Side-chain replacements in a minibinder against a Rhodococcus nuclear transport factor 2 family protein

The starting design is a 76-residue minibinder that lays two helices across a nuclear transport factor 2 family protein from a Rhodococcus species. The structures and their effects on binding are all computed, and none has been measured.

Starting design: GLSVDEQEEKARKMKRKELKKMKKSLLEEIEEVKEFKEELEDGGDEEIKEKLDLAIRMKRQEVNKVNIMFDALFNS

Target: MDPEVARLVDIQAIRVLSALYNRAVDEGDADAFASVFTEDGRFETLGPSGPIIRQGREALEEMATRAPRNQLHTTTDAVVTVDGDKAQQVCSLACFKRPERVGELPSIVVGHYEDELIRTPAGWKFTLRRATAWF

A model of the two together, with the target as the first chain:
């Protein structure tokens, strides 16, 4: 396979992995969500009370199980760098929440992900996803 | 400085702008994948073409999500 074709295919596979992440967390599919990460993969973000770290399959499954069912995630503008069996990605994110109660307003958070990935026998997987909210 | 109401309106305008940018970017990415797919030779590349078709489908779903977000936040 032409190395440039292989690189472009890898980039698209990693973008698809990001979309699968979004679908799994939006649907609360704990197995699918944990499966986009390696067994010891890690999600990090900054919460209201300080850093939030979810590492390992059980923690990631719980993250998806506890996620609100009223949200939609999307990602765009992925900049992917592939180096052999490793990759890095930076992409924009939006997380929208529908109102669940009378009087509640819809809301959205925009920001970015900083990702580290490895190629596995089952395809590309996140080793780290770090989320940063802009506004 | 800015009042609470002014801060909220500034954030709302920035979010509106970001969603428009995200939609434009997704549409451009779809065209990139289509062009890449068209450059592949007939035969021998069907597995790759299937992966690119999946990428296009997933990106179209992301566009639909952005439309849903925009309508709910700014057109209701």

One end of the binder covers the target's helical surface from Val5 to Asp26. The other lies on strands bearing Leu72, Thr74, Phe96 and Ile108. Each round is compared with the template, the best design so far, which is initially the starting design.

In round 1, Phe36Trp and Glu62Arg are predicted to destabilize the complex severely, leaving no reliable pose. In the template, Phe36 rests on target Val5, Leu8 and Val9, while Glu62 hydrogen-bonds to target Thr74 and the Thr75 backbone. Added bulk or the reversed charge could be responsible.

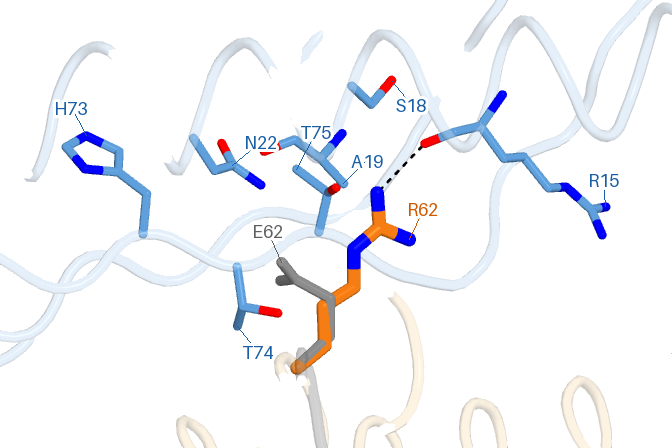
Glu62Arg near target Asn22, Thr74 and Thr75, with the old side chain gray, the new one orange and target residues blue. Throughout, dashed lines are the polar contacts of just the one model drawn; the text counts only contacts that most of the models share.

Round 2 combines Glu62Asp with Lys65Gln and is predicted to destabilize the complex. The shorter aspartate pairs with target Arg23 but loses the hydrogen bonds to Thr74 and Thr75. Glutamine bonds to Arg23 and Thr74, yet cannot replace the lysine's salt bridge with target Asp26. The new bonds apparently fail to compensate.

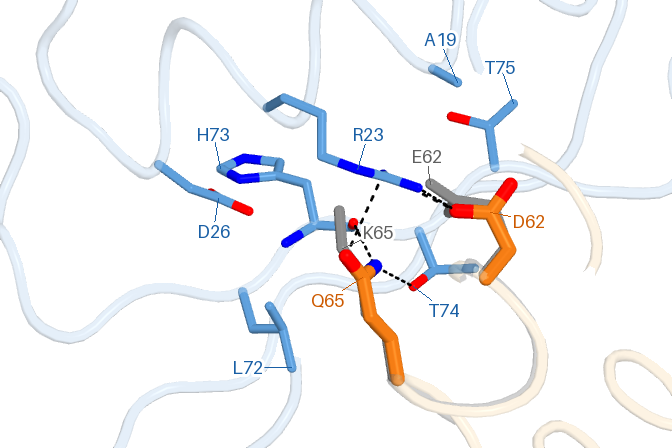
Glu62Asp and Lys65Gln among target Arg23, Asp26, Thr74 and Thr75.

With Phe36Gln and Met69Asn in round 3, the predicted destabilization is large and the placement uncertain. Met69 normally packs against target Leu72, Thr74, Phe96 and Ile108. Both replacements put polar amides on largely nonpolar patches, probably a poor match.

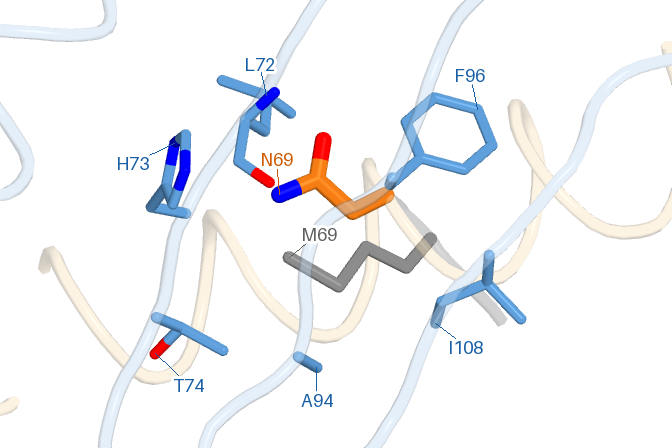
Met69Asn, laid onto the template's pose, near target Leu72, Phe96 and Ile108.

Leu26Gln and Glu29Lys, in round 4, are predicted to destabilize the complex greatly, and no dependable pose emerges. In the template, Leu26 covers target Thr76, while Glu29 lies against target Arg15 and bonds to the Asp77 backbone. Lysine would remove a like-charge pairing with Asp77 but might create one with Arg15.

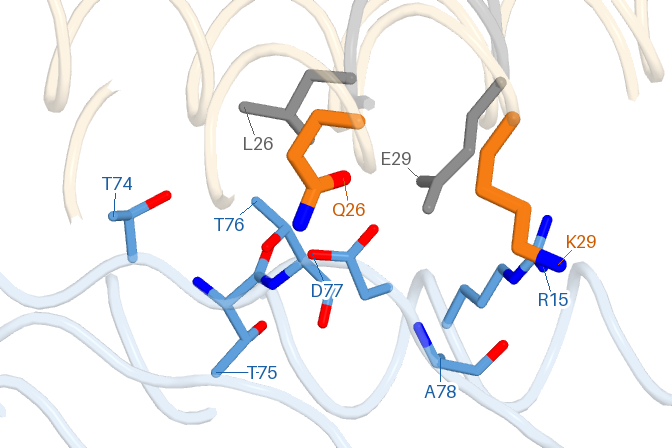
Leu26Gln and Glu29Lys, laid onto the template's pose, near target Arg15, Thr76 and Asp77.

Round 5 introduces Met69Leu and Leu73Ser, which are predicted to destabilize the complex sharply and leave the binder's position unresolved. Leu73 normally contacts target Phe96 and Pro106 through Ile108. Serine is probably too small and polar to cover this patch, and branched leucine may fit differently from flexible methionine.

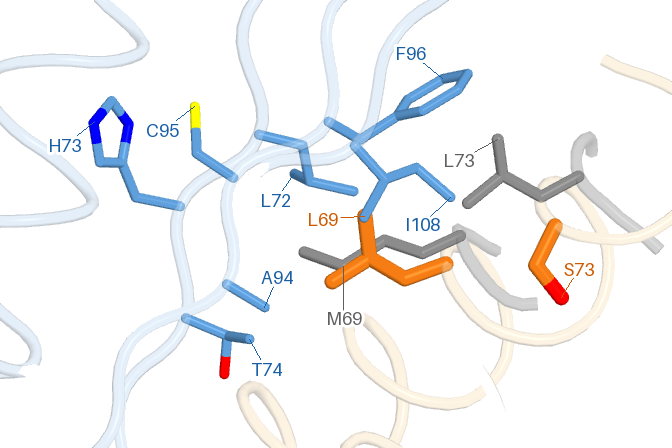
Met69Leu and Leu73Ser near target Leu72, Phe96 and Ile108.

In round 6, Ile48Val with Lys65Asn is predicted to make the complex less stable. Valine keeps target Val9 but no longer reaches Met1. Asparagine retains the bond to the target's His73 backbone and touches Leu72, but the Asp26 salt bridge disappears. Either loss could matter.

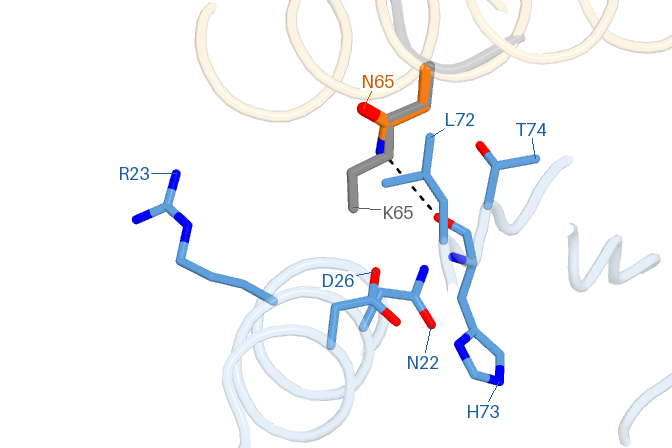
Lys65Asn near target Asp26, Leu72 and His73.

Lys15Asn and Leu52Pro follow in round 7, with strong predicted destabilization and no trustworthy pose. The template's Lys15 runs along target Ile108 and Phe135 and bonds to the Ile108 backbone, a reach asparagine probably lacks. Proline may distort the second helix where Leu52 meets target Gln12.

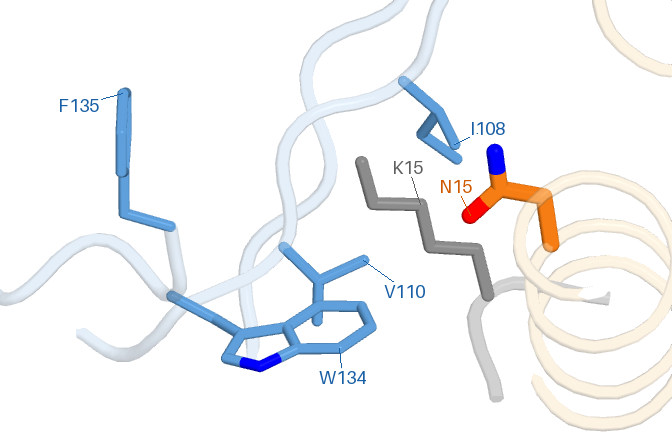
Lys15Asn near target Ile108 and Phe135.

For Met69Ile and Leu73Glu in round 8, the prediction is a heavily destabilized complex with no clear arrangement. Glutamate would bring charge onto the nonpolar patch around target Phe96, and isoleucine branches close to the helix backbone. As in round 5, the two effects cannot be separated.

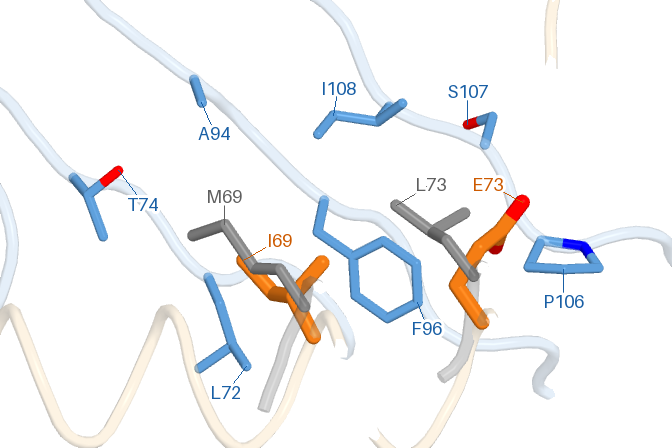
Met69Ile and Leu73Glu near target Phe96, Pro106 and Ile108.

Round 9, Lys15Arg with Glu29Asn, is predicted to destabilize the complex substantially. Arginine preserves the lysine's contacts, whereas asparagine only grazes target Arg15 and loses the Asp77 backbone bond. Binder Glu62 also loses its bond to target Thr75. These changes point toward position 29, without isolating it.

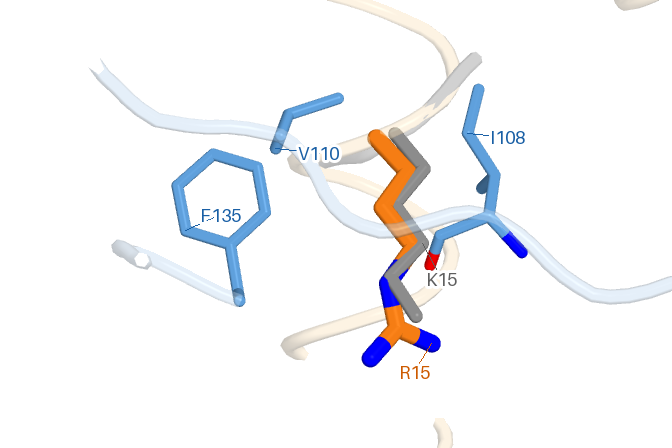
Lys15Arg beside target Ile108, Val110 and Phe135.

Glu18Val and Leu26Arg in round 10 bring a large predicted destabilization. Valine touches target Val110, as glutamate does. Arginine keeps the Thr76 contact and adds hydrogen bonds to target Thr74, Thr75 and Thr76, but binder Glu29 and Glu62 lose their bonds to the target backbone. The arginine may be displacing better-placed partners.

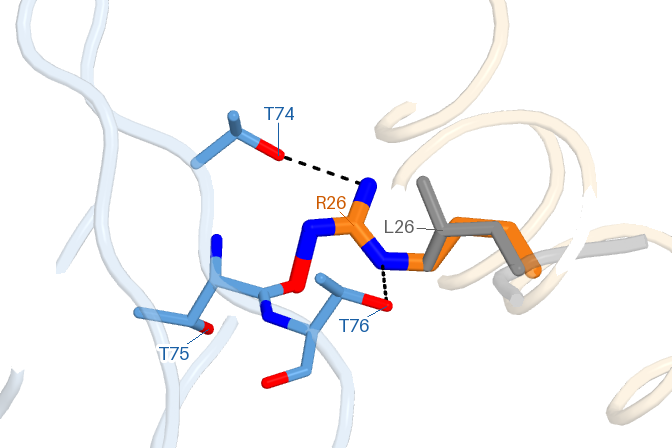
Leu26Arg beside target Thr74, Thr75 and Thr76.

In round 11, Glu18Arg and Glu62Arg are predicted to destabilize the complex drastically, with no credible pose. Two charges reverse, one beside target Val110 and one at Thr74. Glu62Arg also features in round 1, suggesting that arginine is poorly suited to a site flanked by target Arg15 and Arg23.

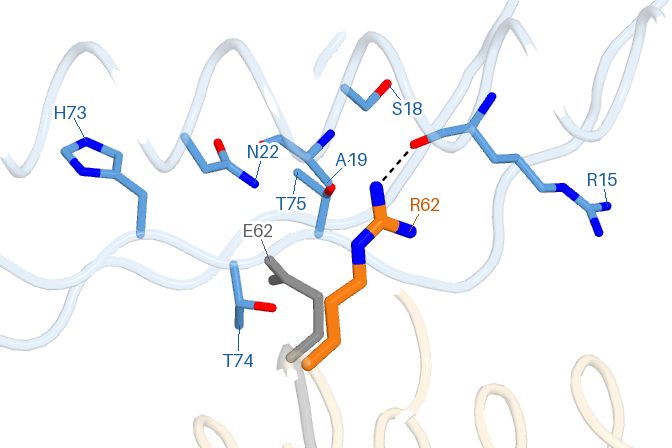
Glu62Arg near target Arg15, Asn22, Thr74 and Thr75.

Round 12 pairs Lys15Gln with Lys65Ala, and the complex is predicted to be far less stable. Glutamine still touches target Ile108 but loses its backbone bond and the Phe135 contact. Alanine touches target Leu72 but gives up both the Asp26 salt bridge and the His73 bond. Both sites plausibly benefit from a long side chain with a charged tip.

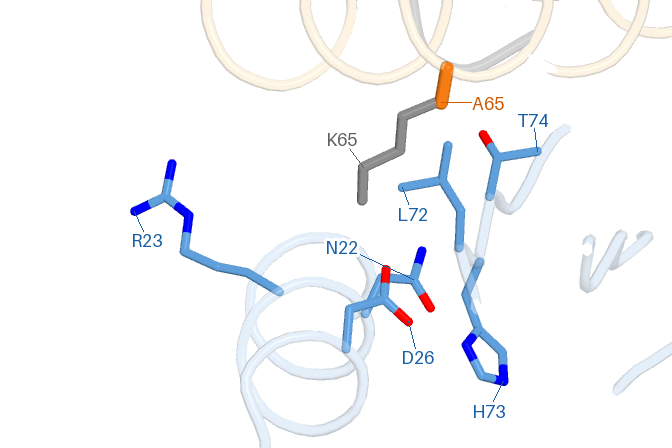
Lys65Ala near target Asp26, Leu72 and His73.

Glu18Tyr and Lys21Arg, in round 13, are predicted to stabilize the complex. Tyrosine retains target Val110, adds packing against Trp134 and hydrogen-bonds to the backbones of Leu93 and Gly111. Binder Met22 gains contact with target Thr74 and Thr75. Lys21 only brushes target Asp77 and Arg21 has no lasting contact, so the tyrosine's ring and hydroxyl are the likelier source of the gain. Both replacements enter the template.

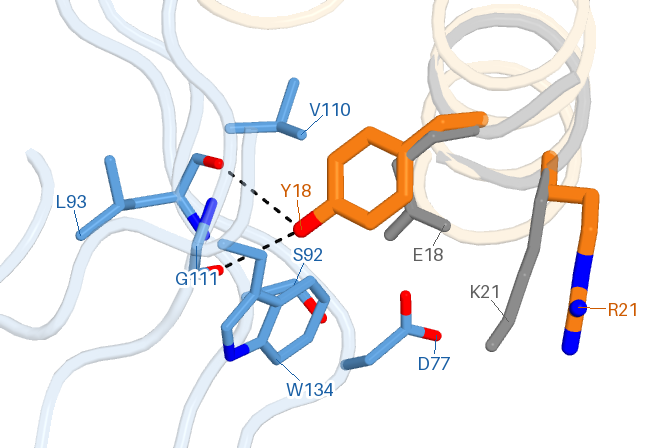
Glu18Tyr and Lys21Arg with target Asp77, Leu93, Val110, Gly111 and Trp134.

Against this template, Glu29Ile and Ile68Met in round 14 are predicted to destabilize the complex considerably. Isoleucine stays against target Arg15 but cannot bond to the Asp77 backbone, and methionine loses steady contact with target Leu72. Binder Glu62 also loses its bonds to target Asn22 and Thr75. Removing the like charge near Asp77 appears insufficient to offset these losses.

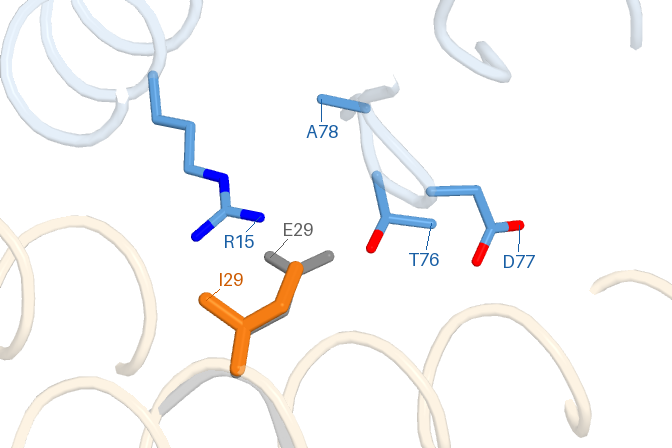
Glu29Ile near target Arg15, Thr76 and Asp77.

Round 15 tests Phe36Met and Glu62Leu, for which severe destabilization is predicted and no pose is secure. Methionine remains nonpolar, although it lacks the ring that covers target Val5, Leu8 and Val9. Leucine cannot make the glutamate's hydrogen bonds to target Asn22, Thr74 and Thr75, which seems the greater chemical loss.

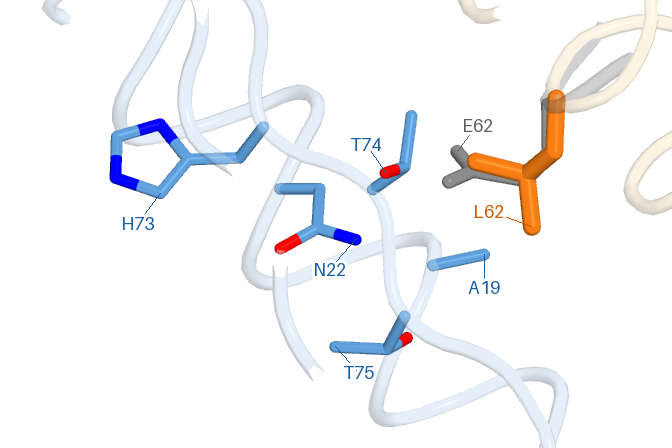
Glu62Leu near target Asn22, Thr74 and Thr75.

In round 16, Ala11Lys with Gln61Glu is predicted to stabilize the complex. Gln61 makes only glancing contact with target Arg23 in the current template, whereas glutamate forms a salt bridge with it. Binder Glu62 and Val66 gain packing on target Ala19 and Thr74, respectively. Ala11 skims target Phe135 and Lys11 has no persistent partner, so the salt bridge is the more plausible cause. Both replacements are carried forward.

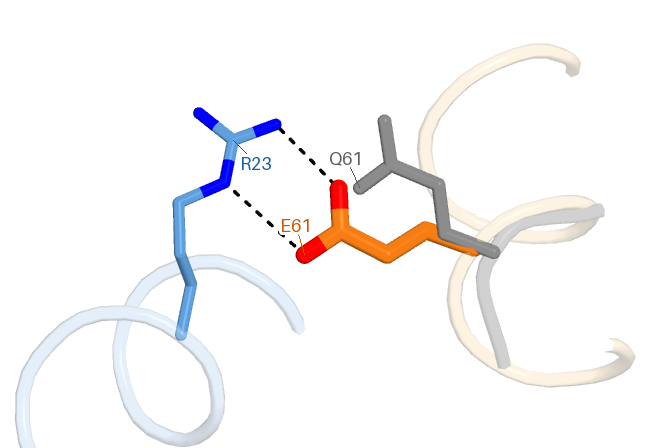
Gln61Glu beside target Arg23.

Phe36Leu and Val66Leu in round 17 are predicted to leave the stability of the complex essentially unchanged. Leu36 covers the same target Val5, Leu8 and Val9, and Leu66 keeps Thr74. Binder Tyr18 trades its bond to the target's Leu93 backbone for one to Ser92. An aromatic ring thus appears dispensable at position 36, and the template stays as it is.

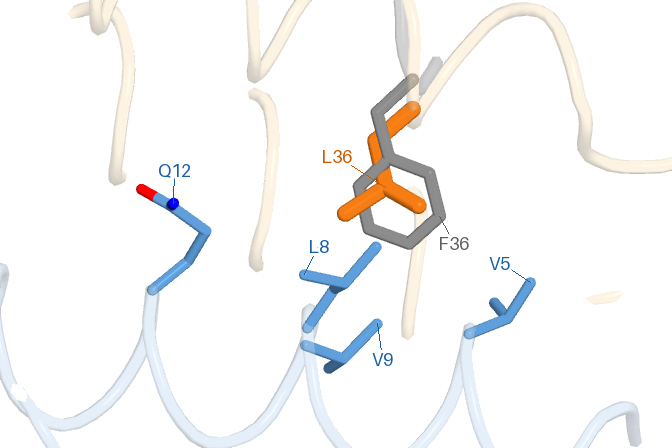
Phe36Leu against target Val5, Leu8, Val9 and Gln12.

The best design is the round 16 template, carrying Ala11Lys, Glu18Tyr, Lys21Arg and Gln61Glu. Its modelled interface is confident, and it is predicted to form a far more stable complex than the starting design.

Final design: GLSVDEQEEKKRKMKRKYLKRMKKSLLEEIEEVKEFKEELEDGGDEEIKEKLDLAIRMKREEVNKVNIMFDALFNS

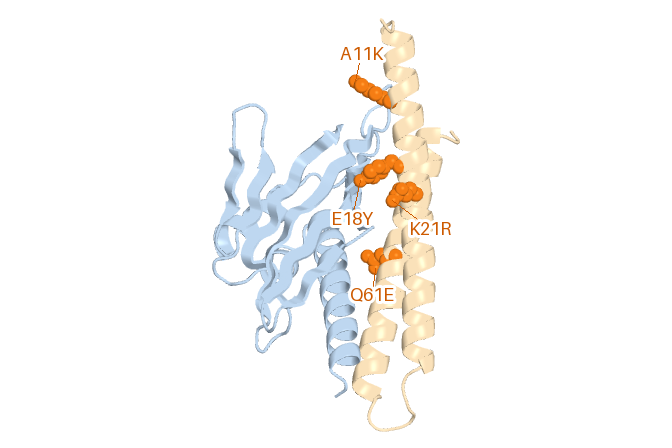
The whole final complex, with the target pale blue, the binder pale orange and side chains that differ from the start as orange spheres.

Because replacements come in pairs, the preferences of individual positions remain inferences. The predictions favor nonpolar side chains over the target's hydrophobic patches: phenylalanine or leucine at binder position 36 against Val5, Leu8 and Val9, and Met69 and Leu73 against Phe96 and its neighbors. They also favor keeping binder Leu26 on target Thr76, and placing tyrosine at position 18, where it can both pack on target Trp134 and bond to the strand backbone.

Among polar contacts, the predictions favor binder Glu61 opposite target Arg23, Lys65 opposite Asp26, and Glu62 reaching Asn22, Thr74 and Thr75. Binder Glu29 is best kept beside target Arg15, and a long basic residue at position 15 beside target Ile108. The predictions disfavor shortening these side chains, reversing the charge at 29 or 62, putting polar groups on the hydrophobic patches, introducing proline within a helix, and adding hydrogen bonds at the expense of established ones.